# Reading an antibody interface with ElaA

The target is the bacterial protein ElaA. Its site combines loops with parts of helices and strands, and the binder is an antibody Fv.

Target sequence: MWRIKSFQELTTTELYTYLQLRVNVFIVEQSCPYPELDGYDMDSYHFSYIENDELLAYARVLPSGVKYNCVSIGRVIVDKKSRGRGLAKQLMEQAISFIHEQWPIADIQLQAQAHLKHFYGSFGFEAISDEYDEDGIPHVDMLKKAVNL

Starting design: VH: EVQLQESGPSLVKPSQTLSLTCSVTGDSITNFVWSWIRKFPGNKLEYMGYIGLSGRTAYHPSLKSRISITRDTSKNQHYLQLSSVTTEDTATYYCANLASGYWGEGTLVTVSA VL: DIVLTQSPATLSVTPGDSVSLSCRASQSKRSHVHWYQQKSHESPRLLIKYPKVLASGIPSRFSGSGSGTDFTLSINSVETEDFGMYFCQQFYGGIRTFGGGTKLEIK

Numbering runs sequentially along each chain. Binder residues are marked heavy or light, and all others belong to ElaA. Each design is made from the template, the best design so far. All structures and outcomes here are computed predictions, untested by experiment.

## 1. Heavy G52H/R56Q and light H32W

Heavy G52 grazes D43. Heavy R56 forms a salt bridge with D43, rests on M42 and hydrogen-bonds to the G39 backbone, while light H32 contacts Y68 and Q109. What do heavy G52H/R56Q and light H32W do together?

They give a far poorer predicted binder, so the template stays. The antibody cannot be reliably placed. Lost charge or added bulk could be responsible, but no mutation can be singled out.

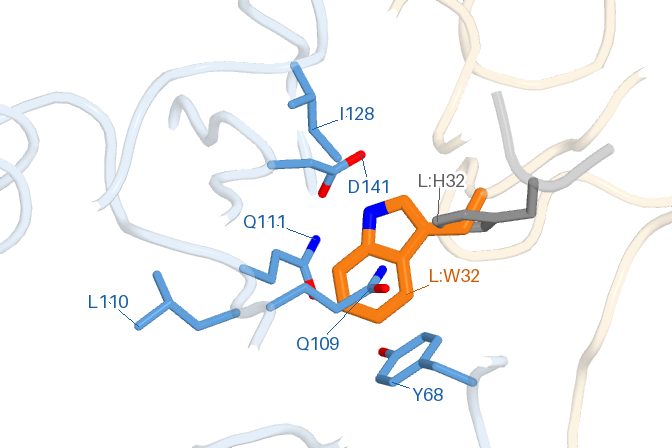
Light H32W near Y68 and Q109, with the old side chain gray, the new one orange and target residues blue. Throughout, dashed lines are the polar contacts of just the one model drawn; the text counts only contacts that most of the models share.

## 2. Heavy Y50D

Heavy Y50 only brushes V66. How does heavy Y50D fare?

It is expected to reduce affinity and is dropped. No dependable pose emerges. The faint original contact explains little, though the ring may support neighbouring binder loops.

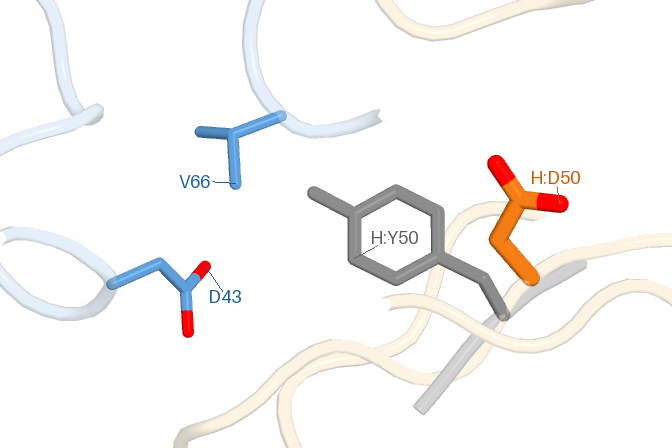
Heavy Y50D beside target D43 and V66.

## 3. Light R30N

Light R30 lies against Y132 and pairs with acidic D141. What follows from light R30N?

The design is a poorer predicted binder and is set aside. Its placement is uncertain, but short, neutral asparagine probably cannot replace arginine's reach and charge.

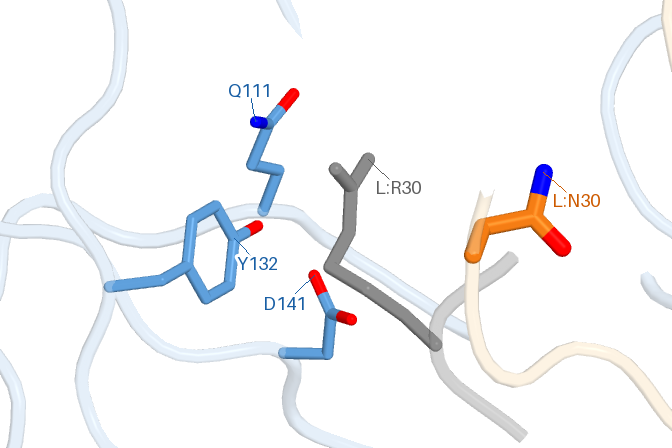
Light R30N with target Q111, Y132 and D141.

## 4. Heavy R56L

Heavy R56 contacts G39, M42 and D43. What does heavy R56L do?

Predicted affinity falls sharply, and the template stands. No reliable pose is found. Leucine could suit methionine, but it offers neither charge nor side-chain hydrogen bonds, suggesting that hydrophobic contact alone is insufficient.

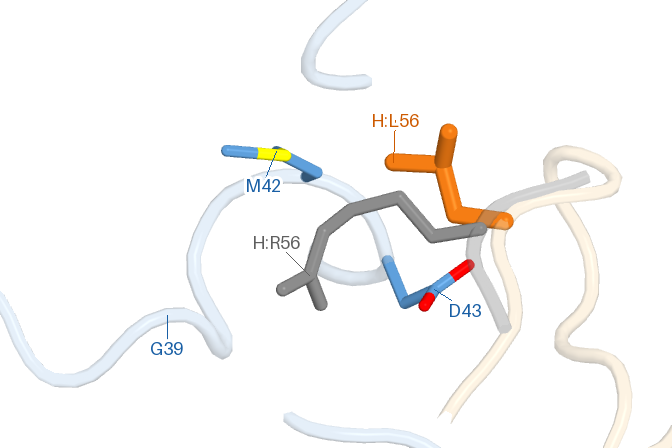
Heavy R56L with target G39, M42 and D43.

## 5. Light K49P

Light K49, in the framework, forms a salt bridge with D107. What is the effect of light K49P?

Affinity is expected to drop, so lysine stays. The complex cannot be modelled with confidence. Proline removes the charge and may also distort the backbone.

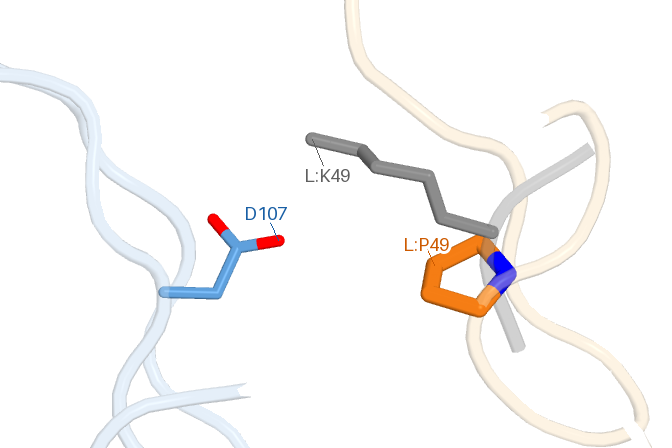
Light K49P beside target D107.

## 6. Light G94R

Light G94, in CDR-L3, makes only glancing contact with Y40 and V66. What happens with light G94R?

This is a better predicted binder and becomes the template. The arginine lies against G39 and Y40 and hydrogen-bonds to the D38 and G39 backbones. These contacts apparently outweigh the loss of heavy F32's packing with W103 and heavy R56's salt bridge.

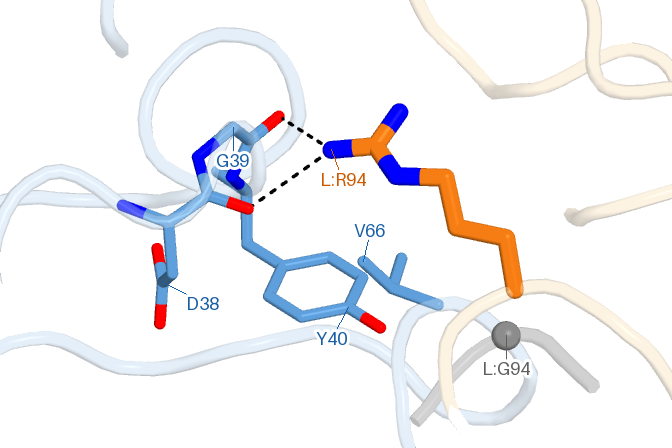
Light G94R with target D38, G39, Y40 and V66.

## 7. Heavy L53V

Heavy L53, in CDR-H2, touches P63 and hydrogen-bonds through its backbone to D43. How does heavy L53V compare?

It is expected to enhance affinity and is carried forward. Valine keeps the P63 contact without the D43 bond, while light G93 gains a backbone-to-backbone hydrogen bond with K67. A smaller side chain may let the antibody settle differently.

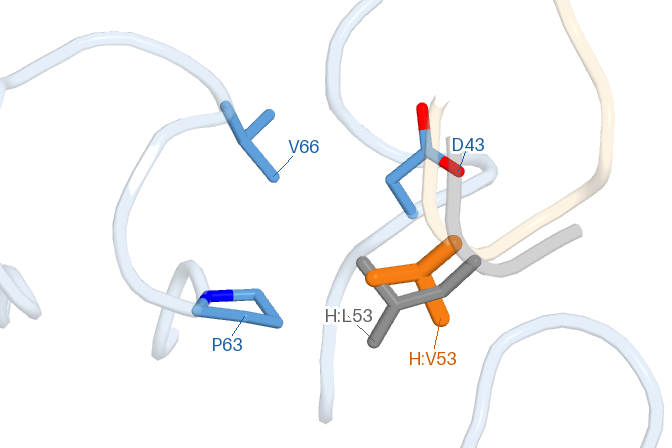
Heavy L53V with target D43, P63 and V66.

## 8. Heavy R56H

In this template, heavy R56 simply rests on M42. What does heavy R56H change?

The result is a poorer predicted binder, and arginine stays. Histidine still touches M42, but light R30 loses its D141 salt bridge and sits near the like-charged K67, and heavy A99 loses a backbone hydrogen bond to N69. Arginine's length and charge may help position the wider interface.

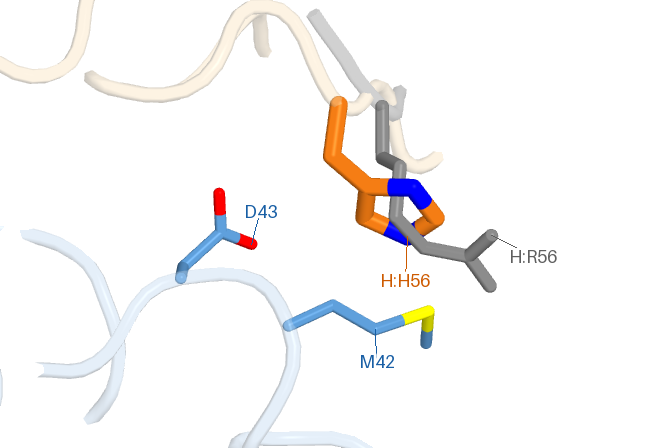
Heavy R56H beside target M42 and D43.

## 9. Heavy S54Y and light S31L/S56R

Heavy S54 hydrogen-bonds to D43. Light S31 bonds to Q109 and D141 and touches I128, whereas light S56 has no stable partner. What comes of heavy S54Y with light S31L/S56R?

The combination is expected to reduce affinity and is discarded. Heavy Y54 reaches S6, Q8, D43 and Y45, and light R56 bonds to N148, but light L31 holds no lasting contact. Losing that serine's polar bonds may outweigh the gains, though its effect is not isolated.

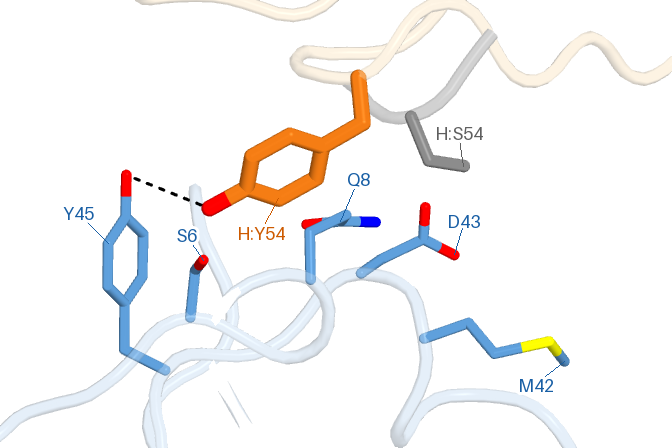
Heavy S54Y with target S6, Q8, D43 and Y45.

## 10. Heavy V33I/L98T and light Y92G

Heavy V33 sits against G65 and V66, heavy L98 skims N69, and light Y92 covers K67 and Y68. How do heavy V33I/L98T and light Y92G fare?

They make a much poorer predicted binder, leaving the template unchanged. There is no trustworthy pose. All three positions face one target loop, so its fit may be disturbed.

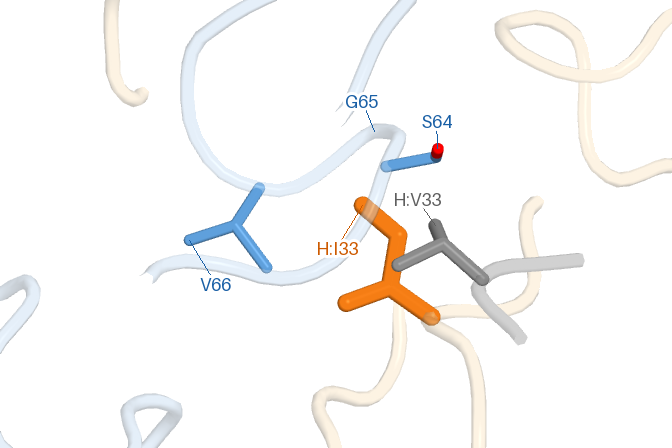
Heavy V33I with target S64, G65 and V66.

## 11. Heavy R56A and light S31G/F91Y

Heavy R56 touches M42, light S31 meets Q109, I128 and D141, and light F91 lies against G65, Y68 and N69. What results from heavy R56A with light S31G/F91Y?

A large loss of affinity is predicted, and none is kept. With no reliable placement, the cause is unclear: two contacting side chains are trimmed away, and the added hydroxyl might crowd the target loop.

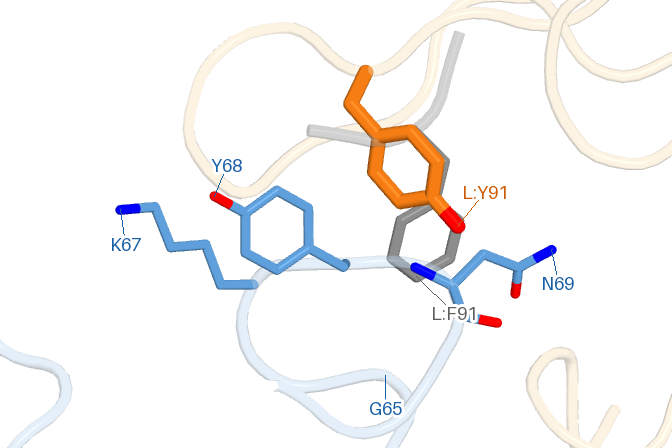
Light F91Y, overlaid on the template's pose, with target G65, K67, Y68 and N69.

## 12. Heavy S54G and light F91H/Y92D

Heavy S54 bonds to D43, while light F91 and Y92 together contact G65 and K67 through N69. What do heavy S54G and light F91H/Y92D bring?

They yield a better predicted binder, the new template. Light H91 keeps a ring against the loop and adds hydrogen bonds to N69's backbone and side chain. Light D92 touches Y68, heavy G54 loses steady contact, and heavy R56 regains its D43 salt bridge. Histidine's polar ring plausibly helps, but the credit cannot be divided.

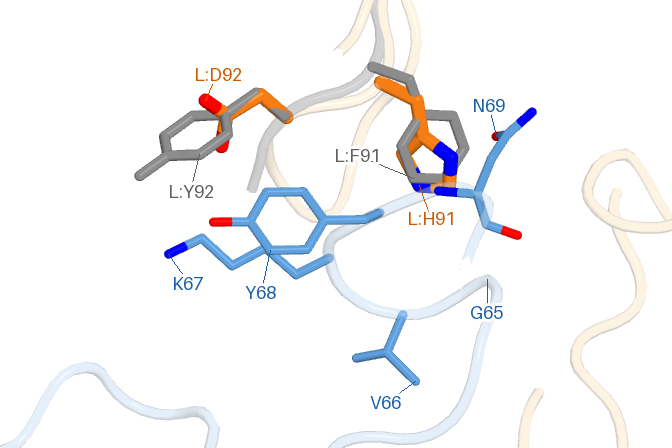
Light F91H/Y92D with target G65 through N69.

## 13. Heavy R56S/L98F and light S31D

Heavy R56 engages M42 and D43, heavy L98 grazes N69, and light S31 bonds to Q109 and D141. What happens with heavy R56S/L98F and light S31D?

This design is expected to reduce affinity greatly and is dropped. Its pose is unresolved. Possible causes include the missing arginine and repulsion between light D31 and target D141.

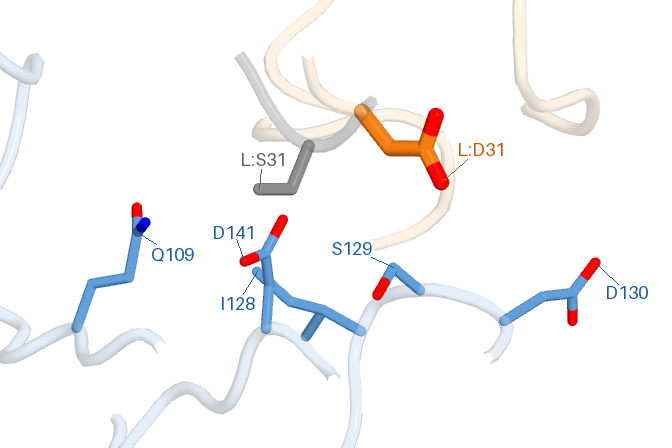
Light S31D with target Q109, I128, D130 and D141.

## 14. Light H32N

Light H32, in CDR-L1, leans on Y68. How does light H32N compare?

It gives a poorer predicted binder, so histidine remains. Asparagine still touches Y68, but heavy A99 loses N69 and light Y50 loses D107. The histidine ring may help keep these neighbours aligned.

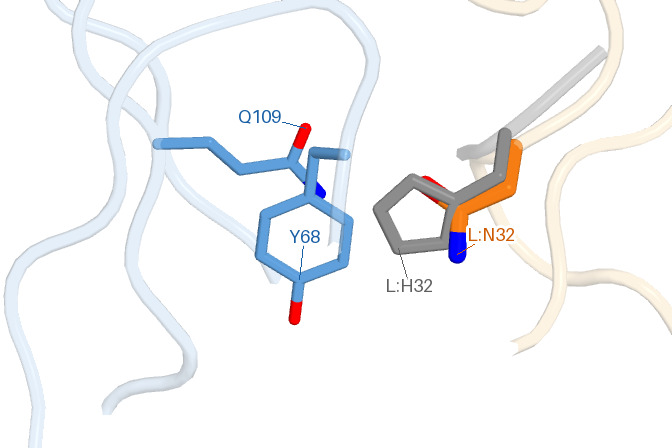
Light H32N beside target Y68 and Q109.

## 15. Heavy A99S

Heavy A99, in CDR-H3, rests against N69. What does heavy A99S do?

Expected affinity drops steeply, and the template is retained. Serine keeps the N69 contact, but light S31 loses its bonds to Q109 and D141, and light H32 leaves Y68. Other contacts appear, including a salt bridge from light R30 to E134, suggesting that the hydroxyl shifts the antibody into a less favorable fit.

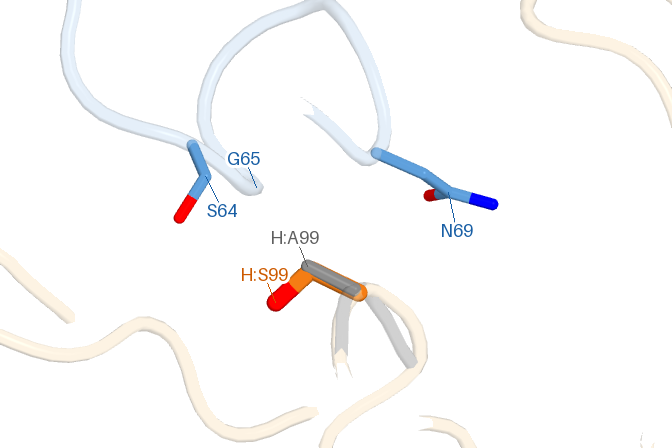
Heavy A99S with target S64, G65 and N69.

## The resulting design

The best design carries heavy L53V/S54G and light F91H/Y92D/G94R. It is a far better predicted binder than the start, with a confidently modelled interface.

Final sequence: VH: EVQLQESGPSLVKPSQTLSLTCSVTGDSITNFVWSWIRKFPGNKLEYMGYIGVGGRTAYHPSLKSRISITRDTSKNQHYLQLSSVTTEDTATYYCANLASGYWGEGTLVTVSA VL: DIVLTQSPATLSVTPGDSVSLSCRASQSKRSHVHWYQQKSHESPRLLIKYPKVLASGIPSRFSGSGSGTDFTLSINSVETEDFGMYFCQQHDGRIRTFGGGTKLEIK

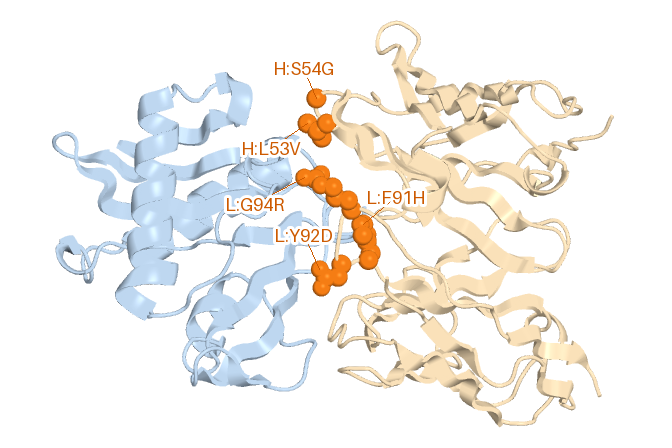
The final complex, with ElaA pale blue, the binder pale orange and side chains that differ from the start as orange spheres.

## What ElaA wants from a binder

The predictions favor long, positive side chains facing ElaA's acids: heavy R56 and light R94 at D43, light R30 at D141, and light K49 at D107. Light R94 also holds G39 and Y40.

Around the loop from P63 to N69, they favor compact nonpolar residues at heavy 53 and 99 and histidine at light 32. Light H91, light D92 and heavy G54 are supported only as a set. Small, polar light S31 appears to suit Q109 and D141, though it is never mutated alone.

The predictions argue against replacing heavy R56, removing those other positive charges, putting aspartate at heavy 50 or adding a hydroxyl at heavy 99. Keeping a local contact is not enough when contacts elsewhere give way.